The target was a DUF2442 domain-containing protein from Gemmatimonadota.

Target sequence: MSVIIPAILHVTDARIVSAYRLWLRFNDGAEGVADLSHDLDAPVFEPPKDPAHFAAGQLDPMLHTVVWPCGADFAPEFLRSRITTASA

Starting binder sequence: MMKFDKNRPYTMGQARLLVEEYGENGILSPKKVREVMEVLREEALKNPSGYVARPFKEAMLEALQ

Computed backbone of the complex, before any changes:
């Protein structure tokens, strides 16, 4: 058993809740819903502006974050900053 | 395992995977992994763009020689 916990944050579970909203769980134990409706500004995020494309996003077990079919993703730290969580 | 290529764009997820795999395979020391991950964390929190910026690429080049 290690007393040192790695600081590398991973998304461990993800589900589409509604248009532009994801439920997420992280390896630090946090979970919550992120609203990404205002975070799709970069050109790579143009396809996920379509709700059907956004709904095709899924957890990538190699990248440990949510990836959309067009290749867009968000860093787990960014997603973590967007969730509303009951624990710290 | 993905190989670092300074001439291609990386998404934040791809960059993080690269750093994690390099740390797991011993290519980067644990200290260097933490340093590069901090650069990525700062970029991700400031600008959730689809691609990493130059600071990540410079940090990786320095770490890999």
């Amino acid at each position: 058993m290690s007393v040192i916990i790695p600081a590398i944050l991973h998304v461990t579970d993800a589900r589409i809740v509604s248009a532009y909203r994801l439920w997420l769980r992280f390896n630090d134990g946090a979970e919550g819903v992120a609203d990404l409706s205002h975070d799709l500004d970069a050109p790579v995020f143009e396809p996920p502006k379509d709700p059907a494309h956004f709904a095709a996003g899924q957890l990538d077990p190699m990248l440990h974050t949510v990836v959309w079919p067009c290749g867009a993703d968000f860093a787990p730290e960014f997603l973590r900053s967007r969730i509303t969580t009951a624990s710290a | 395992m993905m190989k670092f290529d300074k001439n291609r764009p990386y998404t934040m997820g791809q960059a993080r995977l690269l750093v994690e795999e390099y740390g797991e395979n011993g290519i980067l020391s644990p200290k260097k992994v933490r340093e590069v991950m901090e650069v990525l964390r700062e970029e991700a929190l400031k600008n959730p763009s689809g691609y990493v910026a130059r600071p990540f690429k410079e940090a990786m080049l320095e770490a890999l020689q």

All structures and effects on binding described here were predicted by computer rather than measured.

## R41E and N47H

The first mutant combined R41E, in the binder's second helix, with N47H, in a loop, and it outperformed the starting design in silico. Glu41 rested against the target's Glu77, as Arg41 had, but brought two negative charges together. Neither Asn47 nor His47 made steady contact with the target. Although these contacts did not explain the gain, the mutant became the reference, the design on which further replacements were made.

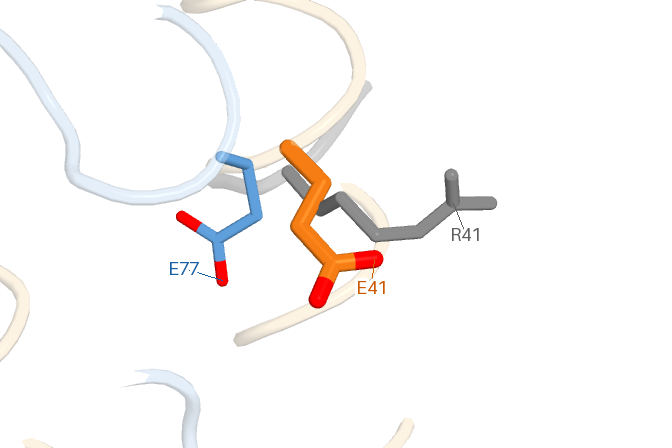
The binder's R41E replacement beside target Glu77, with the old side chain gray, the new one orange and the target residue blue. Only one of the repeated predictions is pictured each time, with dashes for its possible hydrogen bonds; the text follows the consensus of the predictions, so the two can differ.

## E41N and L45Y

With E41N and L45Y, both in the second helix, the modelled interaction became much weaker. Binder Leu45 had grazed the target's Glu77, Phe78 and Ser81, but the mutant could not be placed reliably on the target. Tyrosine may have been too bulky beside this target helix, though the loss of Glu41 could also have contributed.

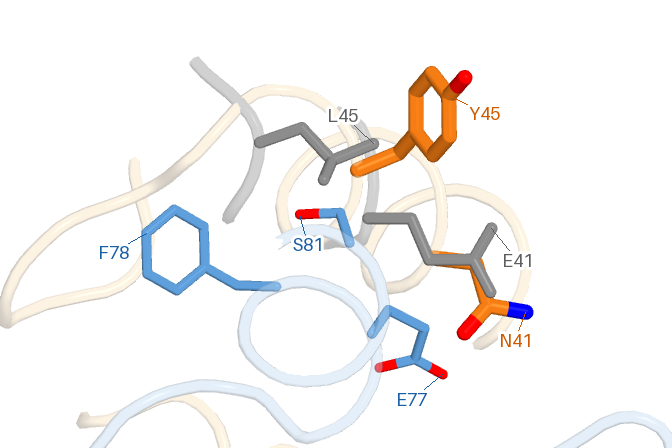
E41N and L45Y with target Glu77, Phe78 and Ser81.

## E24L and L45F

Pairing E24L in the first helix with L45F in the second gave a mutant that greatly underperformed the reference in silico. Its binding mode was uncertain. Since binder Glu24 had no steady target partner, suspicion fell on the aromatic ring at position 45, a feature shared with the previous mutant but not tested alone.

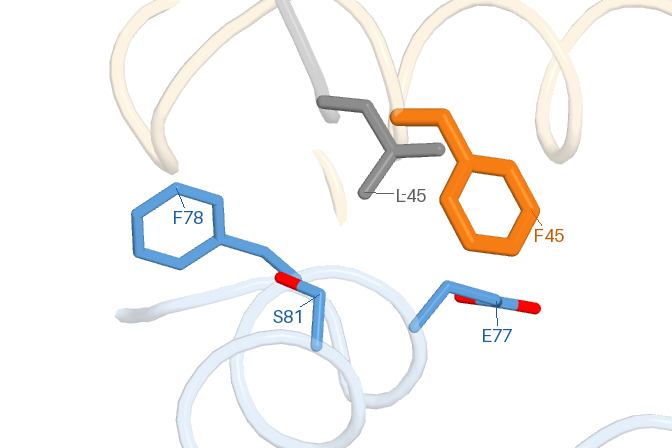
L45F with target Glu77, Phe78 and Ser81.

## A53S

The single loop replacement A53S strengthened the modelled interaction. Neither alanine nor serine engaged the target steadily, so any benefit of the added hydroxyl was presumably indirect, perhaps through the shape of the loop. Ser53 joined Glu41 and His47 in the reference.

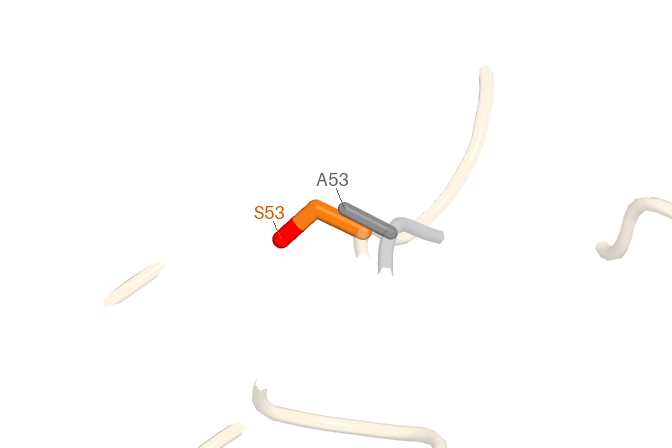
A53S in the binder, with no target residue near enough to be drawn.

## R34H and K46Y

R34H in the second helix and K46Y in the following loop together made the modelled interaction far weaker. No dependable arrangement of the complex emerged. Neither Arg34 nor Lys46 of the binder had held a steady target contact, which left the loss unexplained.

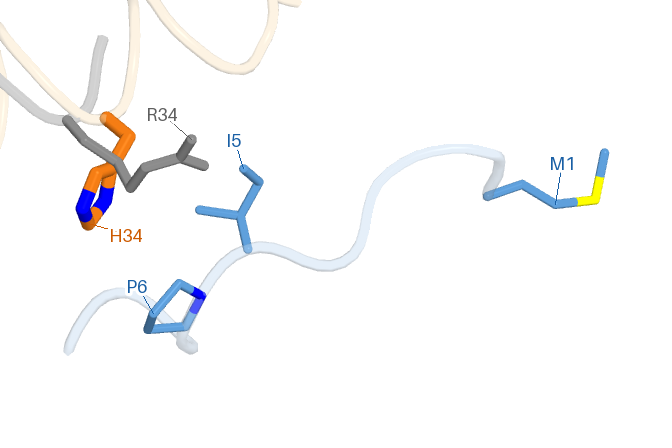
R34H with target Met1, Ile5 and Pro6.

## E20R

The first-helix mutant E20R underperformed in silico. Binder Glu20 had lain against the target's Ile8 and formed a hydrogen bond with its His10. Arginine touched both residues but lost the bond, and binder Tyr51 also lost contact with target Val44. The site appeared to prefer a carboxylate, which can accept a hydrogen bond from histidine, to a longer, positive side chain.

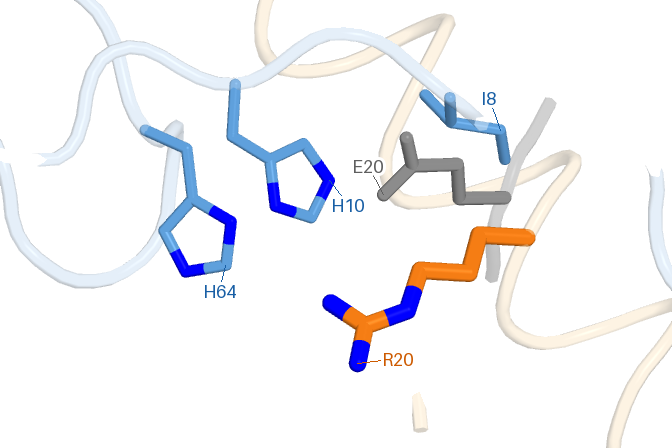
E20R with target Ile8, His10 and His64.

## R34E and K46L

The helix replacement R34E, combined with the loop replacement K46L, fell far short of the reference in silico. Once again, changing these two binder positions left the complex poorly defined. Both mutants had removed the same positive side chains, suggesting a role for overall charge or local structure without showing which position mattered.

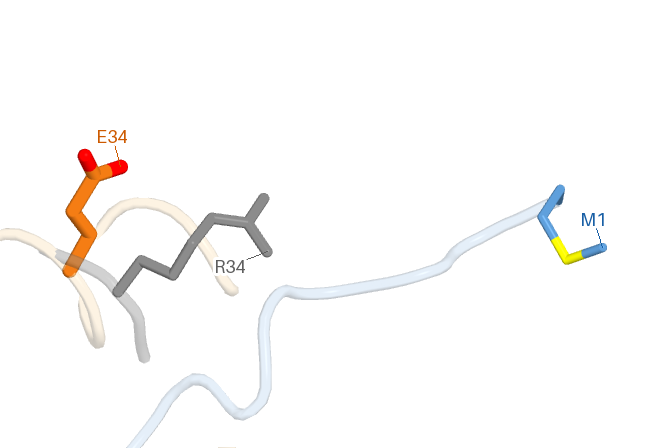
R34E with target Met1.

## M12N and Y51F

When M12N in the first helix was combined with Y51F in a loop, the modelled interaction became much stronger. Binder Met12 had made a backbone hydrogen bond to target Asp73 and leaned on Ala75. Asparagine preserved both, added a side-chain hydrogen bond to Asp73 and reached target Phe74. Meanwhile, Phe51 gave up the tyrosine's contact with target Val44, and binder Arg16 lost its hydrogen bond to the backbone of target Leu9.

An amide can donate a hydrogen bond to a carboxylate, as methionine's side chain cannot, so Asn12 offered a plausible explanation, although the two replacements were not separated. Both entered the reference.

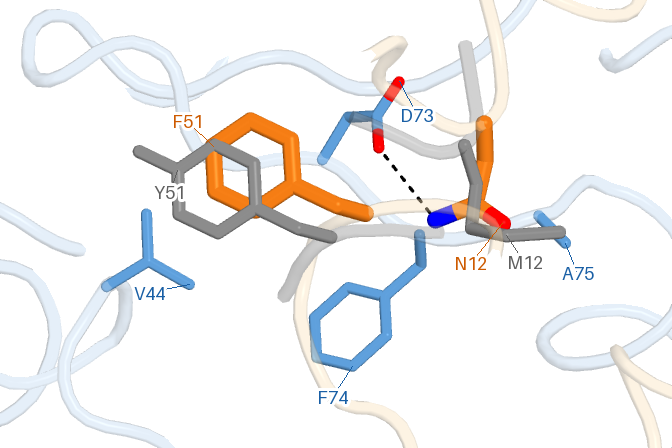
M12N and Y51F with target Val44, Asp73, Phe74 and Ala75.

## P30W

P30W, in the second helix, sharply weakened the modelled interaction. The binder's proline had only brushed the target's Ile4 and Pro6, whereas tryptophan settled against Pro6. That closer contact did not account for the loss, which might have reflected the ring's bulk or the removal of proline's constraint on the backbone.

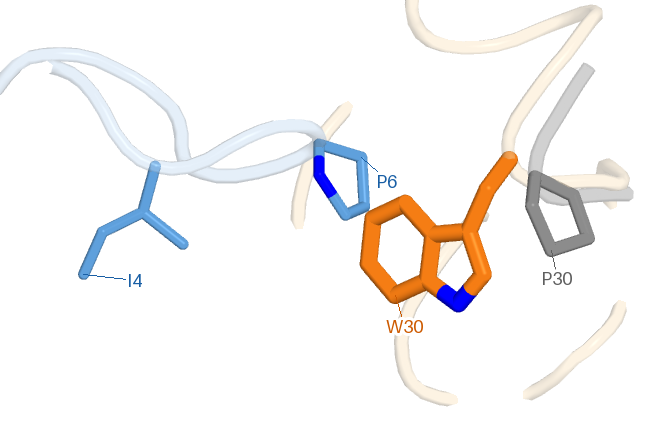
P30W with target Ile4 and Pro6.

## N12Y and E41K

A mutant carrying N12Y and E41K, one in each helix, underperformed by a wide margin in silico. Tyr12 kept the backbone bond to target Asp73 and the contact with Ala75, but lost the side-chain bond and the contact with Phe74. Lys41 removed the like-charge pairing with target Glu77, and binder Arg16 regained its bond to target Leu9, but these changes apparently could not compensate.

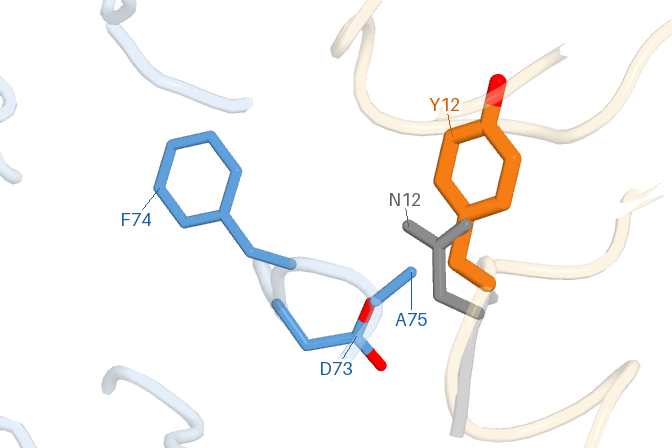
N12Y with target Asp73, Phe74 and Ala75.

## N12M and K46Y

Restoring methionine through N12M, alongside the loop replacement K46Y, left the modelled interaction far weaker. The mutant had no reliable placement on the target. It lacked both the amide that had bonded to target Asp73 and the lysine that now skimmed target Phe78. Because earlier mutants altered at Lys46 had fared similarly, the loss could not be assigned to position 12 alone.

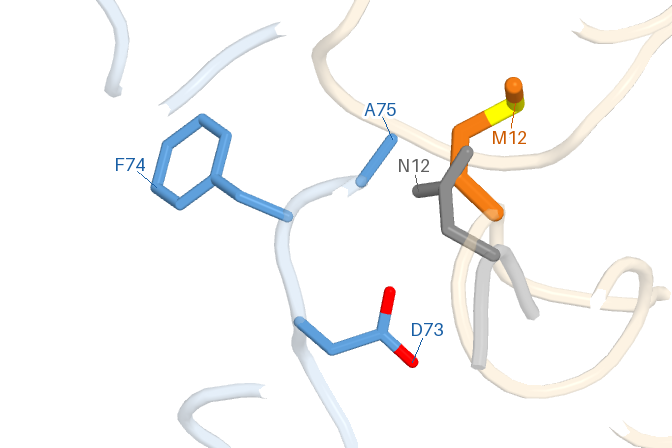
N12M with target Asp73, Phe74 and Ala75.

## R16I and E24L

Two first-helix replacements, R16I and E24L, together weakened the modelled interaction. Binder Arg16 had stretched across the target's Ala75 and Pro76 and formed a salt bridge with Glu77, whereas isoleucine retained only the contact with Pro76. Leu24 lost the glutamate's faint contact with target Ile5. The missing salt bridge seemed the likelier cause, though neither replacement was isolated.

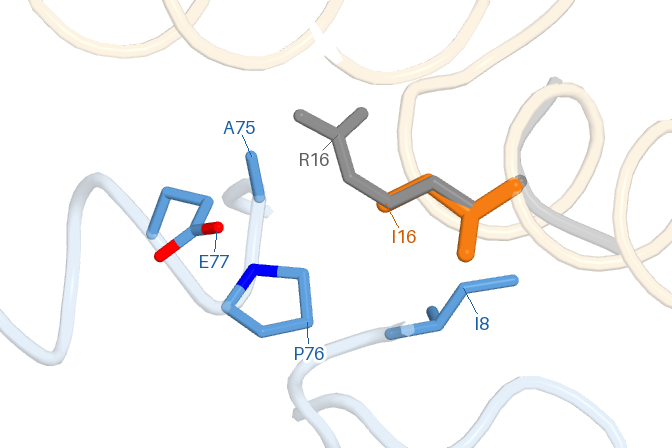
R16I with target Ile8, Ala75, Pro76 and Glu77.

## E20D

On its own, E20D in the first helix greatly underperformed in silico. The charge was unchanged, yet the binder's position on the target became uncertain. Aspartate is one methylene shorter than glutamate and may have been unable to lie against target Ile8 while reaching His10. Taken with E20R, this suggested that both length and chemistry mattered.

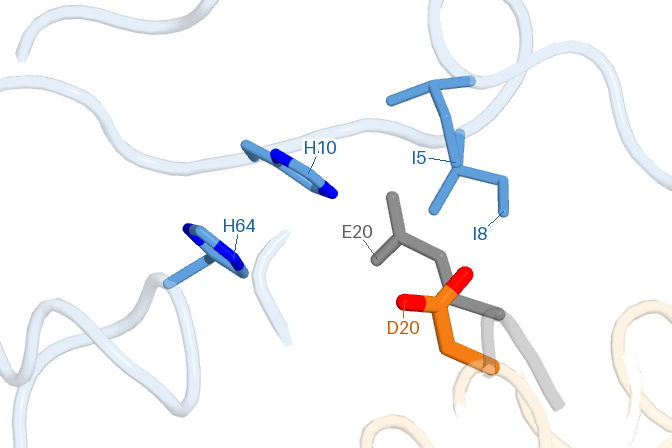
E20D with target Ile5, Ile8, His10 and His64.

## L17I and S49T

The modelled interaction weakened greatly with L17I in the first helix and S49T in a loop. Binder Leu17 had nestled against the target's Met62 and Leu63, but isoleucine only grazed these and His64. Position 49 remained peripheral, its light contacts shifting from target Ala42, Val44 and Phe45 to Val44, Phe45 and Asp73. Branching nearer the backbone probably spoiled the hydrophobic fit at position 17, although Thr49 could have contributed.

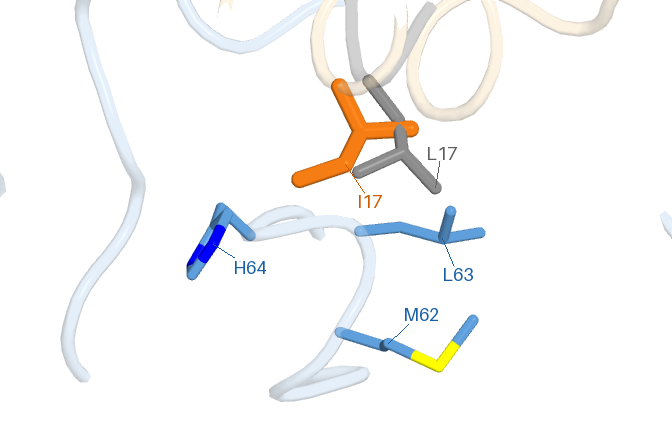
L17I with target Met62, Leu63 and His64.

## N12Y

Made alone, N12Y left the modelled interaction much weaker. Tyrosine again lost the side-chain hydrogen bond to target Asp73 and the contact with Phe74. Gains elsewhere, between binder Arg16 and target Leu9 and between binder Ser49 and target Phe45, did not offset this. N12Y was thus damaging without E41K, supporting the inference that a compact amide suited this target loop.

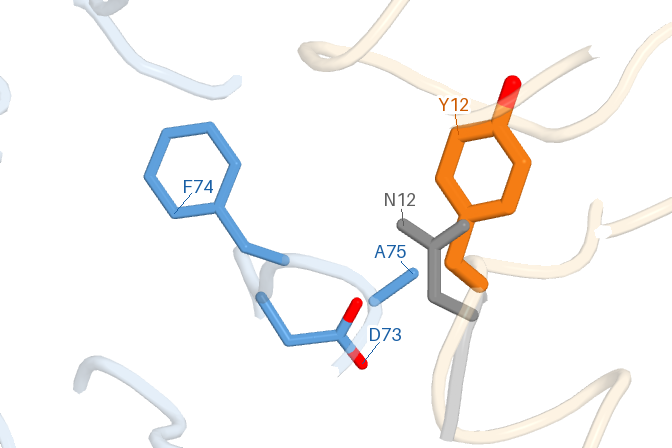
The single replacement N12Y with target Asp73, Phe74 and Ala75.

## L17F and A44L

L17F and A44L enlarged a side chain in each helix, and the mutant fell well behind the reference in silico. Phe17 still met the target's Met62 and Leu63, while Leu44 pressed on Glu77, where alanine had lightly touched Ala75, Glu77 and Phe78. Binder Asn12, however, lost its hydrogen bonds to target Asp73 and its contact with Phe74. Extra bulk at either position may have shifted the binder away from this polar anchor.

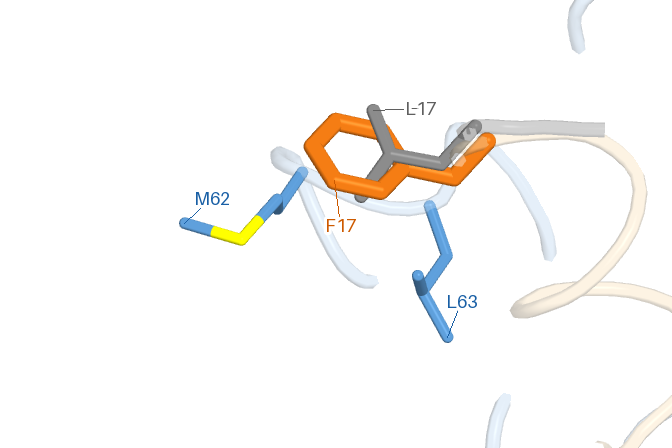
L17F with target Met62 and Leu63.

## P48L

A weaker modelled interaction followed the loop replacement P48L. Binder Pro48 had sat among the target's Phe45, Phe74 and Phe78. Leucine kept the latter two but exchanged Phe45 for Asp39, a poor partner for a hydrocarbon side chain. Proline's compact, rigid ring seemed the better match for this aromatic cluster.

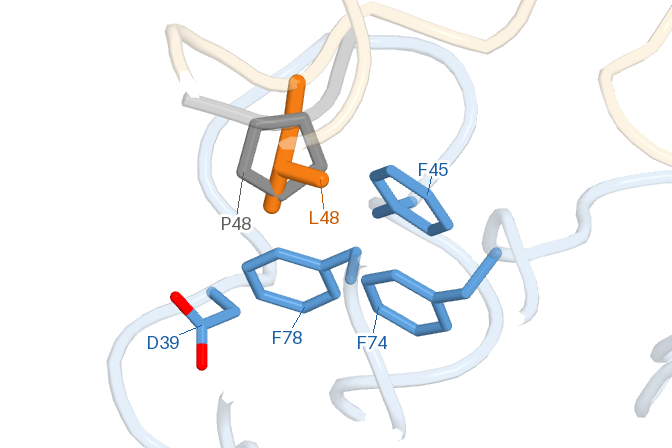
P48L with target Asp39, Phe45, Phe74 and Phe78.

## N12V and G13F

The adjacent replacements N12V and G13F, at the start of the first helix, underperformed severely in silico. Both original binder residues had made backbone hydrogen bonds to target Asp73, and the mutant yielded no trustworthy complex. Valine lacked the bonding amide, and phenylalanine probably crowded a close approach that glycine had allowed, but their effects could not be separated.

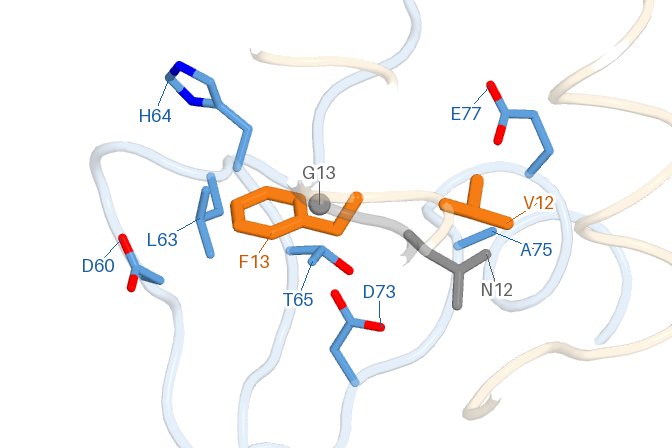
N12V and G13F laid onto the reference's pose, with target residues including Leu63, His64, Thr65, Asp73 and Ala75.

## What the predictions favored

The best design was the reference established by M12N and Y51F, which also carried R41E, N47H and A53S. It far outperformed the starting binder in silico, and its interface was predicted with confidence.

Final binder sequence: MMKFDKNRPYTNGQARLLVEEYGENGILSPKKVREVMEVLEEEALKHPSGFVSRPFKEAMLEALQ

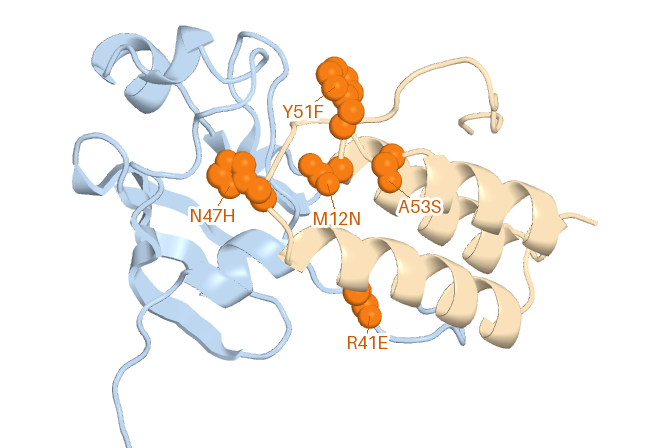
The final complex, with the target pale blue, the binder pale orange and the side chains that differ from the start shown as orange spheres.

The predictions favored a binder that held target Asp73 in hydrogen bonds from Thr11, Asn12 and the backbone of Gly13, with a compact amide at position 12. Further along the first helix, they favored Arg16 for its salt bridge to target Glu77, Leu17 for its fit against target Met62 and Leu63, and the full length of Glu20 for reaching target Ile8 and His10. The binder's nonpolar Val33 and Met37 covered target Pro6 and Ile8, though neither was varied, and Pro48 suited the target's phenylalanine cluster. Binder Glu41 was accommodated beside target Glu77 despite their like charges.

The predictions disfavored tyrosine at binder position 12, arginine or aspartate at 20, tryptophan at 30 and leucine at 48. Paired replacements argued, less conclusively, against added bulk at 13, 17, 44 or 45, isoleucine at 16 or 17, and the removal of Arg34 or Lys46.